Engineer: The target is a pyridoxamine 5'-phosphate oxidase family protein from an Actinomycetes bacterium, possibly just one domain of it.

Target sequence: MSVKAKPGTSRQAVGSKMGEMLTPSLFHVGCPILETMAKWSVFESEAPALAAKIRSRFEGHPHHILGTLDSAGAPRLSGLNVFFNEGVVWFGSMPSALKSLDIKRDPRVSLHSATLSEELDGGDARISGLARELPAESARAWRPENPSDGEFFQIDVQKAHIVEVADEQLVITMWDAENGLRIVQRQ

Starting 93-residue minibinder: SEEEEEEEFEKLAYAVLSFFEWEGVDVDSDDIDEYLLEVANEYEEAGLPELAQLARDYAKVWNEGFSKESLEVLKEVYEKLKEKNPWFFKQFD

Computed backbone of the complex, before any changes:
């Protein structure tokens, strides 16, 4: 298990050298796993080729899959449309949709592109992170056809990847906010 | 005719089923009516009694199957869900 602080966050290193009395700052925060998040624009600036592929995969088809957590903490898979504007990846829902209720309870989400064929045409893309409310004014400015009573969310990205087939090999290109870009190839 | 009514029932039932699948209801099980009732409880607890009732009405339609009575309930469920989310139901126009 890795316990991490965001870059630029003031990490108070309270080492064991302080006379054997130590309250570890990471444990005191009450979060045994601290995940680093980034806006889509930060991910895009750090891994522009990957971000472009992921964006293209989601923009090339209207319907995708969102994972949220229900009231019992079990996974729920629901449909959504995904959009990209002004450095933000976002989606909307009808008012008080189940996905909206889930996100307001627990913001952890995972977004997966729809599977179109066995050949992974355009790749299978995934974005995971935390959803938070997006002002309706922003969503309507970007897509005026949004319903006036819709609810909107943006995703702060923890990790993202695309799975592709190239030269009969499975190629996984991934990024996470802590460790950056990585590529894995399998046969 | 009854054949036309049964065909309409099947088309509307598919559209409403697709809506609840989009919402995240597990639609690939013989227990879908039980899942719809669980969703209705979630809507009720969130203060959404109209959505709760629509989920309950569809669960009843699912359990009863085609009849003139269930078709009329299904039509009402379809129209009310379409009113709330016209963009989703556009694909079924």
């Amino acid at each position: 298990m890795s316990v991490k602080a965001k870059p630029g966050t003031s990490r108070q290193a309270v080492g064991s050298k302080m006379g054997e009395m130590l309250t570890p700052s990471l444990f005191h925060v009450g979060c045994p796993i601290l995940e680093t998040m980034a806006k889509w624009s930060v991910f895009e600036s750090e891994a522009p080729a990957l971000a472009a592929k992921i964006r293209s995969r989601f923009e090339g088809h209207p319907h995708h899959i969102l994972g949220t957590l229900d009231s019992a903490g079990a996974p729920r898979l629901s449909g959504l449309n995904v959009f990209f504007n002004e450095g933000v990846v976002w989606f909307g829902s009808m008012p008080s949709a189940l996905k909206s209720l889930d996100i307001k309870r627990d913001p952890r989400v995972s977004l997966h592109s729809a599977t179109l064929s066995e050949e992974l045409d355009g790749g299978d893309a995934r974005i995971s992170g935390l959803a938070r409310e997006l002002p309706a004014e922003s969503a309507r400015a970007w897509r005026p056809e949004n319903p006036s009573d819709g609810e909107f969310f943006q995703i702060d990205v923890q990790k993202a990847h695309i799975v592709e087939v190239a030269d009969e090999q499975l190629v996984i290109t991934m990024w996470d906010a802590e460790n950056g870009l990585r590529i894995v190839q399998r046969q | 005719s009854e054949e036309e009514e049964e065909e309409e029932f099947e088309k509307l039932a598919y559209a409403v089923l697709s809506f609840f699948e989009w919402e995240g209801v597990d639609v690939d099980s013989d227990d879908i009516d039980e899942y719809l009732l669980e969703v209705a409880n979630e809507y009720e607890e969130a203060g959404l009694p109209e959505l709760a009732q629509l989920a309950r009405d569809y669960a009843k339609v699912w359990n009863e199957g085609f009849s003139k009575e269930s078709l009329e309930v299904l039509k009402e469920v379809y129209e009310k869900l379409k009113e709330k989310n016209p963009w989703f139901f556009k694909q079924f126009d």

Where do they meet?

Analyst: The binder's first two helices sit against the target's strand at Arg76–Leu80, its loop at Met94–Ala97 and the helix beginning at Leu98. Both the structures and the binding changes are computed by a prediction model, not measured.

Engineer: The binder's loop residue Gly24 grazes the target's Arg76, Leu77 and Ser78. Is binding impaired by Gly24→Glu?

Analyst: Yes, it's predicted to be impaired, and no reliable pose emerges. There may be too little room for a side chain beside that strand.

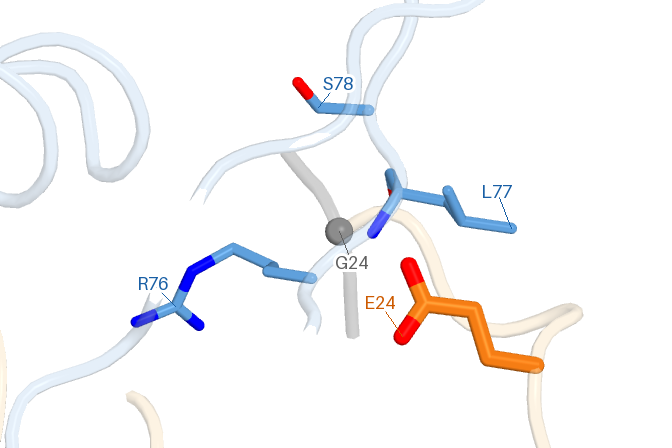
Gly24→Glu laid onto the earlier pose near Arg76, Leu77 and Ser78, with the old residue gray, the new one orange and the target's residues blue. In every panel, a dashed line is a polar contact in that particular model; some don't hold up in repeat predictions, and the text doesn't count them.

Engineer: Glu23, in the binder's first helix, lies against the target's Met94 and Ala97 and hydrogen-bonds to the Leu98 backbone. Does Glu23→Asn improve binding?

Analyst: No, predicted binding gets worse, and the placement becomes uncertain. Asparagine is shorter and neutral, so it probably can't reproduce that hydrogen bond.

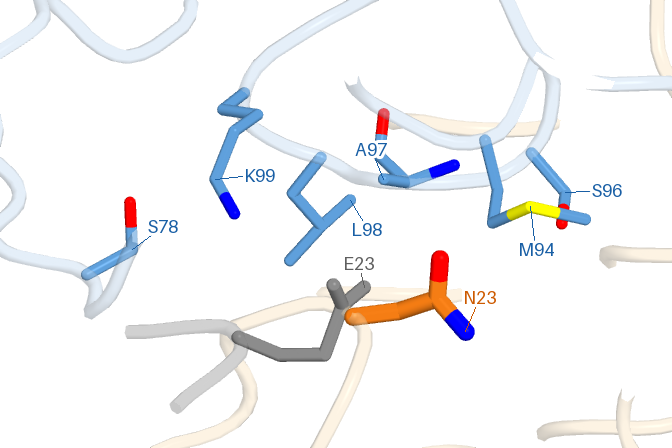
Glu23→Asn with the target's Met94, Ala97 and Leu98.

Engineer: Tyr43, in the binder's second helix, rests on the target's Leu98. Is binding preserved, improved or reduced following Tyr43→Phe?

Analyst: Reduced, in the prediction, with no dependable pose. Only the hydroxyl is removed, and the contact with Leu98 doesn't explain why that matters.

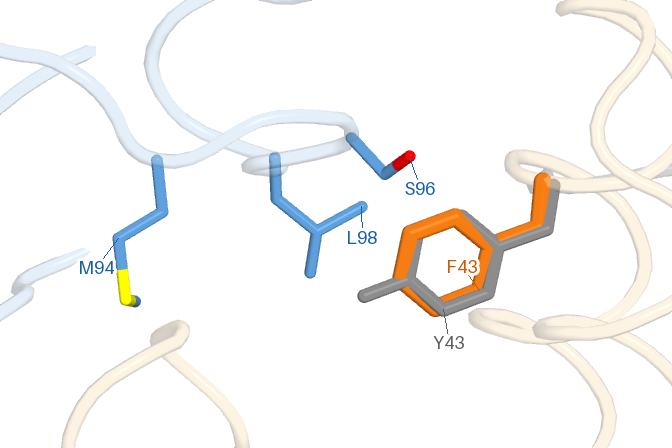
Tyr43→Phe with the target's Met94, Ser96 and Leu98.

Engineer: Glu42, on the same helix, forms a salt bridge with the target's Arg76, touches Leu98 and sits near the like-charged Asp102. Does Glu42→Gln impair binding?

Analyst: Yes, modelled binding weakens and the pose is unresolved. Glutamine keeps the size but loses the charge, suggesting that attraction to Arg76 outweighs repulsion from Asp102.

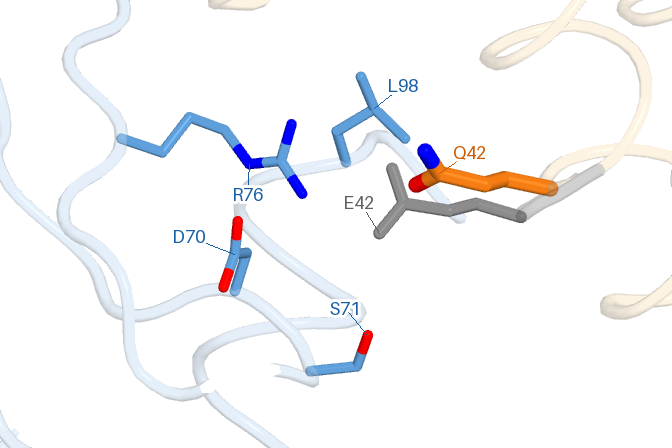
Glu42→Gln with the target's Arg76 and Leu98.

Engineer: The binder's loop residue Asn85 touches the target's Met94. Does Asn85→Phe improve binding?

Analyst: No, it's predicted to be roughly neutral, so we keep asparagine. The ring also meets Met94, but the pose shifts and the binder's Leu51 loses that methionine. One hydrophobic contact may simply replace another.

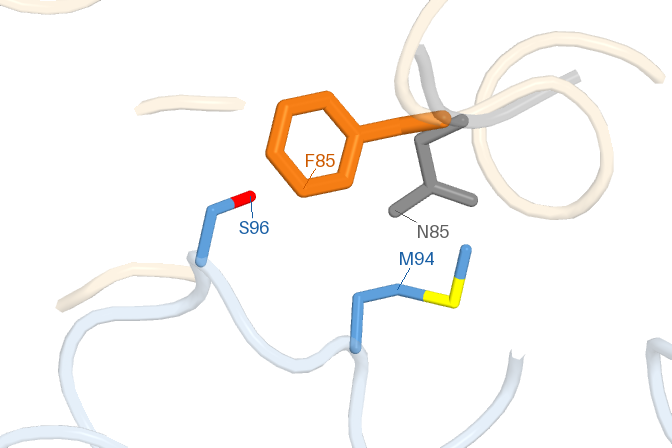
Asn85→Phe near the target's Met94 and Ser96, with the old binder laid onto the new pose.

Engineer: The binder's Trp22 lies against the target's His63, Gly79 and Leu80, with a backbone-to-backbone hydrogen bond to Gly79. How does binding fare following Trp22→His?

Analyst: It's expected to be reduced, and the binder has no clear placement. The smaller, more polar ring probably covers less of that patch, which could also unsettle the backbone pairing.

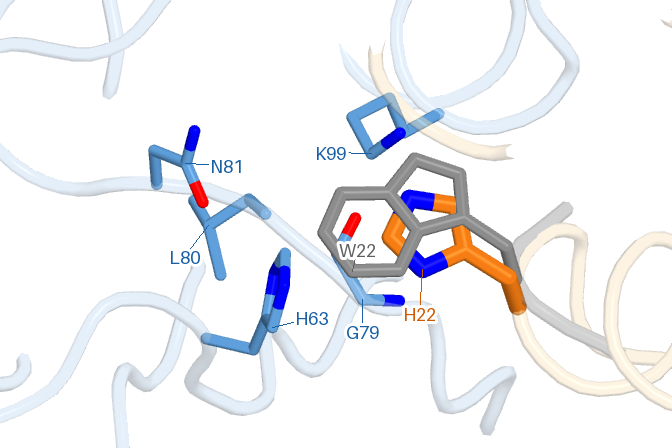
Trp22→His with the target's His63, Gly79 and Leu80.

Engineer: Next is Glu23→Lys/Ala46→Asn/Leu48→Val. Glu23 bonds to the target's Leu98 backbone, Ala46 touches its Leu101, and Leu48 its Ser96. Is binding impaired?

Analyst: Yes, severely in the prediction, with no trustworthy pose. Lysine can't accept a hydrogen bond as glutamate does, but any of the three changes could contribute.

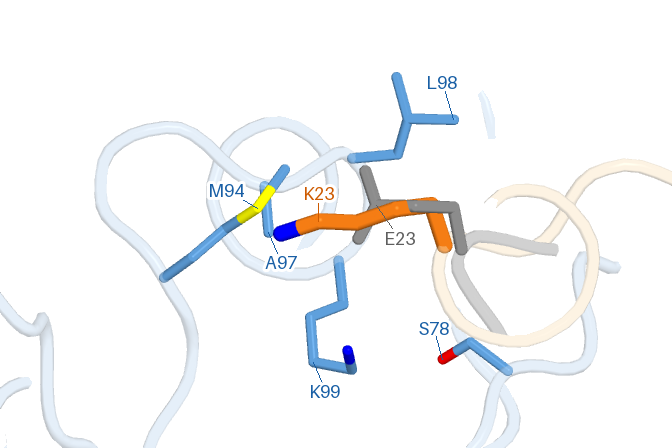
Glu23→Lys laid onto the earlier pose, with the target's Met94, Ala97 and Leu98.

Engineer: Does Glu23→Leu/Glu42→Ala/Asn85→Gln improve binding? The old residues hold the target's Leu98 backbone, Arg76 and Met94, respectively.

Analyst: No, computed binding is far worse, and no pose is convincing. Leucine and alanine can't supply the hydrogen bond and salt bridge, a plausible cause, though the effects aren't separable.

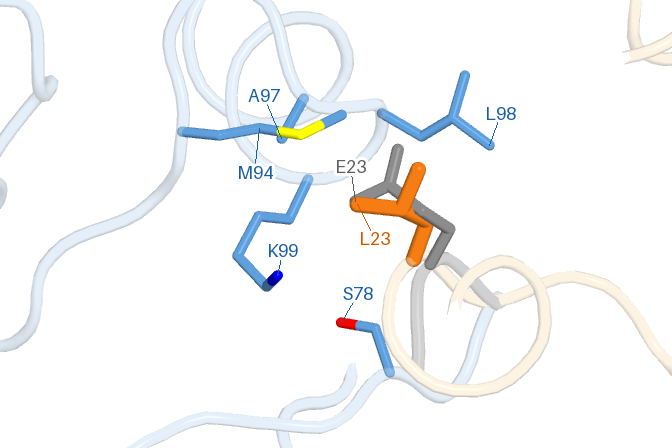
Glu23→Leu laid onto the earlier pose, with the target's Met94, Ala97 and Leu98.

Engineer: Now Trp22→Tyr/Tyr43→Phe/Ala46→Ser, where the old residues meet the target's patch around Gly79, its Leu98 and its Leu101. Is binding preserved, improved or reduced?

Analyst: Greatly reduced, by prediction, and the pose is uncertain. Tyr43→Phe is already unfavorable alone. A smaller ring at 22 or a polar group beside Leu101 may add to the loss.

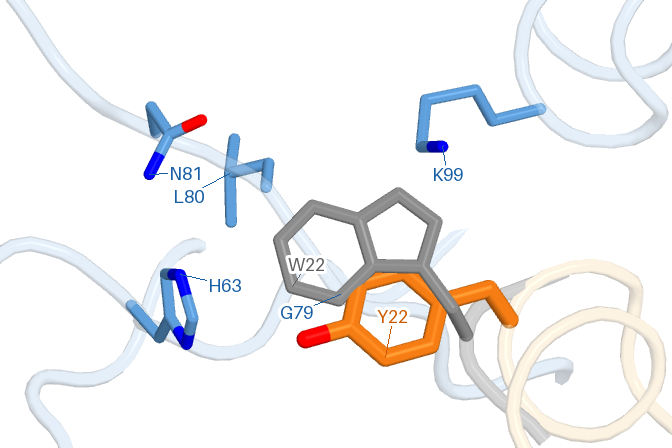
Trp22→Tyr laid onto the earlier pose, with the target's His63, Gly79 and Leu80.

Engineer: The binder's Glu21 only brushes the target's Leu77, while Glu42 pairs with Arg76 and Asn85 touches Met94. Is binding impaired by Glu21→Tyr/Glu42→Ile/Asn85→Gln?

Analyst: Yes, it's predicted to weaken, again without a reliable pose. Losing the charge at 42 would fit the glutamine result, but this design doesn't isolate it.

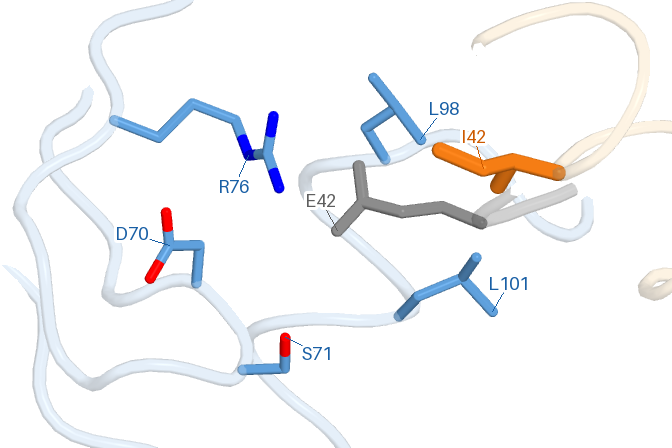
Glu42→Ile with the target's Arg76, Leu98 and Leu101.

Engineer: Val39, in the binder's second helix, sits against the target's Leu98. Does Val39→Thr improve binding?

Analyst: Yes, predicted binding improves, and this becomes the working design. Threonine has valine's shape with a hydroxyl replacing one methyl, and it only skims Leu98. The pose shifts: the binder's Glu23 now rests on Leu98 and Glu42 nears the like-charged Asp70, while Ala46 loses Leu101 and Leu51 loses Met94. These mixed contacts don't clearly explain the gain.

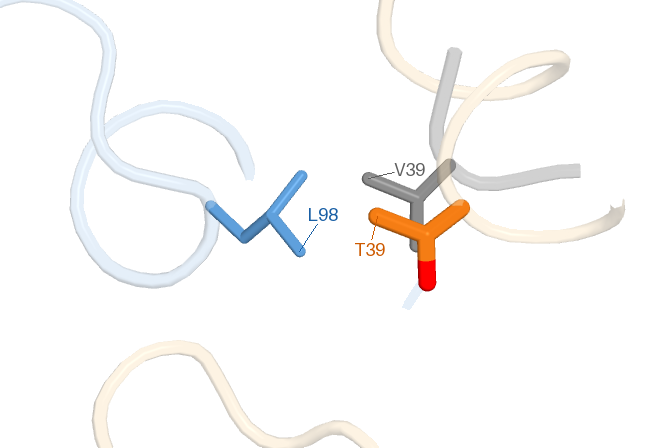
Val39→Thr with the target's Leu98.

Engineer: With Thr39 in place, consider Leu48→Tyr, at the binder loop position touching the target's Ser96. Is binding preserved, improved or reduced?

Analyst: Greatly improved in the model, so Tyr48 joins the working design. It covers both Pro95 and Ser96, and aromatic rings pack well against proline, which may account for the gain. The pose moves too. The binder's Ala46 regains Leu101, and Glu42 settles on Leu98, near Asp102 rather than Asp70, while Phe19 and Glu23 leave Met94.

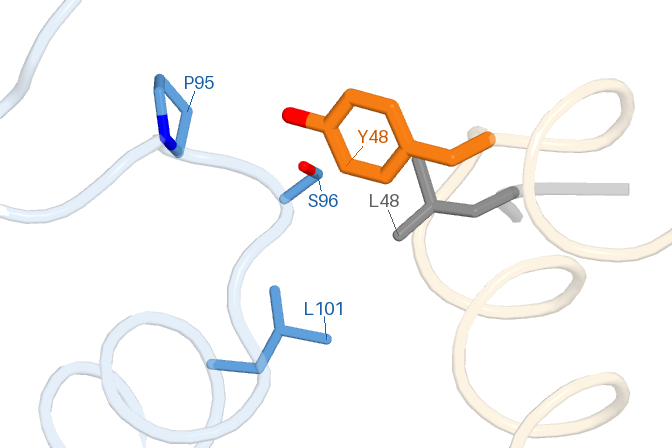
Leu48→Tyr with the target's Pro95, Ser96 and Leu101.

Engineer: Next is Ile32→Asp/Tyr48→Asp/Trp87→Glu. Ile32 has no steady target contact, and Tyr48 covers Pro95 and Ser96. Trp87, in the binder's fifth helix, touches the target's Pro147 and hydrogen-bonds to the Glu145 backbone. Is binding impaired?

Analyst: Not at all; it's predicted to be enhanced, and all three enter the working design. Asp48 lies against Ser96 and hydrogen-bonds to it, Glu87 forms a salt bridge with the target's Arg143, and the binder's Phe19 returns to Met94. Asp32 makes no lasting contact. The new polar pairings plausibly outweigh the lost aromatic packing, but no single change can take the credit.

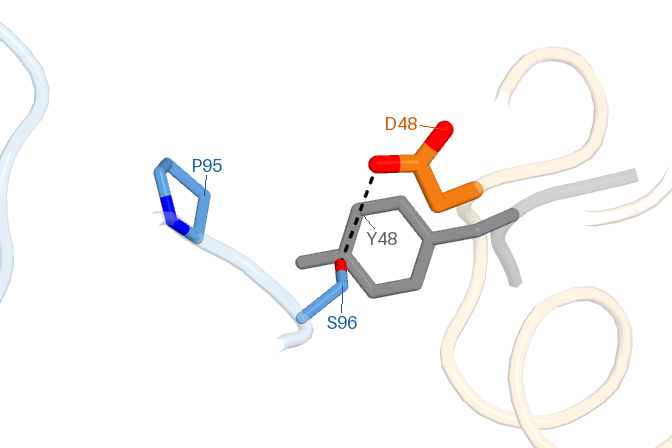
Tyr48→Asp with the target's Pro95 and Ser96.

Engineer: The binder's Phe19 now touches the target's Met94, Thr39 rests on Leu98, and Glu23 contacts Met94, Ala97 and Leu98, keeping its hydrogen bond. Does Phe19→Val/Glu23→Ile/Thr39→Leu improve binding?

Analyst: No, predicted binding is much worse, with no credible pose. Isoleucine can't make that hydrogen bond, and the altered bulk at 19 and 39 may also hurt.

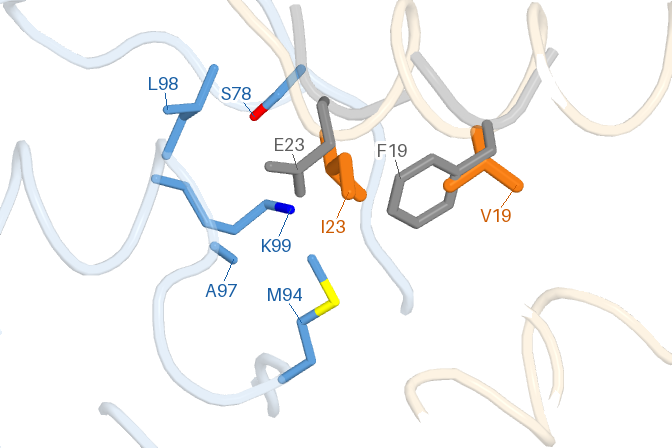
Glu23→Ile and Phe19→Val laid onto the earlier pose, with the target's Met94, Ala97 and Leu98.

Engineer: What about Glu23→Met/Glu42→Tyr/Ala46→Ser, at the residues holding the target's Leu98 backbone, Arg76 and Leu101? Is binding preserved, improved or reduced?

Analyst: Sharply reduced, the model predicts, and the placement is unclear. Both carboxylates disappear together. Methionine's similar length probably can't make up for the missing polar end, though the blame can't be divided.

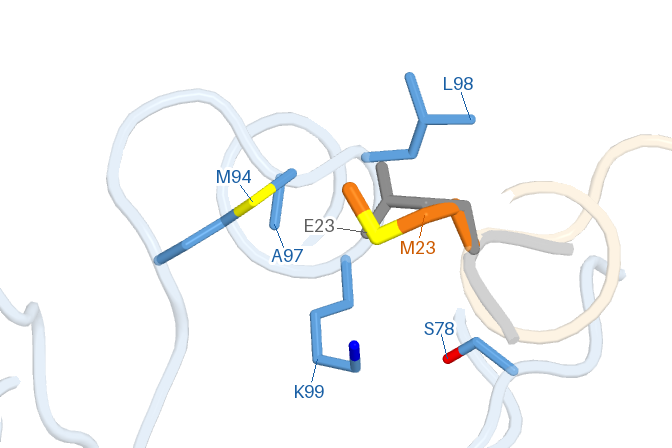
Glu23→Met laid onto the earlier pose, with the target's Met94, Ala97 and Leu98.

Engineer: Is binding impaired by Glu23→Arg alone, replacing the glutamate that lies along the target's Met94, Ala97 and Leu98 and bonds to the Leu98 backbone?

Analyst: Yes, it's predicted to be heavily impaired, and the binder takes a different pose. Arg23 touches Met94, Ser96 and Ala97, hydrogen-bonds to the Pro95 backbone, and bonds to Leu98 through its own backbone. Exposed backbone NH groups at the start of a helix suit a negative acceptor, which would explain why every design replacing Glu23 fares worse.

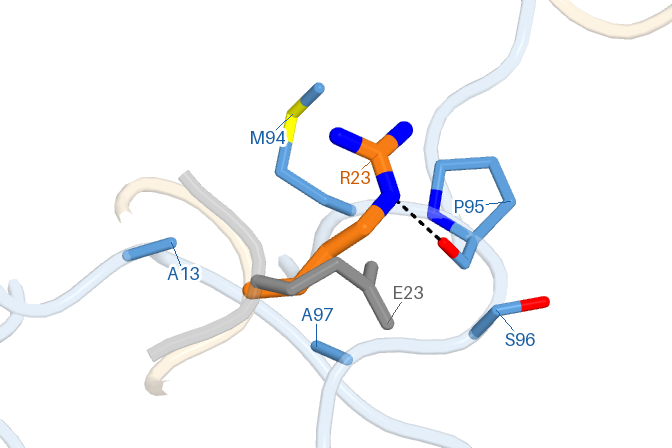
Glu23→Arg near the target's Met94, Pro95, Ser96 and Ala97, with the old binder laid onto the new pose.

Engineer: Which design comes out best overall?

Analyst: The one carrying Ile32→Asp/Val39→Thr/Leu48→Asp/Trp87→Glu. Its predicted binding is far better than the starting design's, and its interface is modelled with confidence.

Final sequence: SEEEEEEEFEKLAYAVLSFFEWEGVDVDSDDDDEYLLETANEYEEAGDPELAQLARDYAKVWNEGFSKESLEVLKEVYEKLKEKNPEFFKQFD

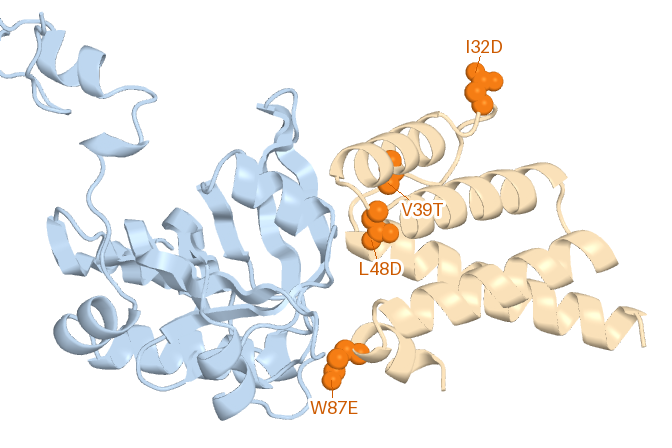
The whole final complex, with the target pale blue, the binder pale orange and the side chains that differ from the start as orange spheres.

Engineer: So what does this target want from a binder?

Analyst: The predictions favor well-placed acidic groups around hydrophobic packing. On the binder, keep Glu23 for the target's Leu98 backbone and Glu42 for its Arg76. Keep the large ring of Trp22 against His63, Gly79 and Leu80, with Gly24 beside the strand. Tyr43 and Thr39 are favored at Leu98. Phe19 on Met94 and Ala46 on Leu101 complete the packing, though neither is tested alone.

There's more freedom toward the edges. Position 85 accepts asparagine or phenylalanine. At 48, tyrosine does much better than leucine, and aspartate bonding to Ser96 is favored as part of a set with Asp32 and with Glu87, which reaches Arg143.

The predictions argue against neutral or positive residues at 23, removing the charge at 42, shrinking the ring at 22, putting glutamate at 24, and dropping the hydroxyl from Tyr43.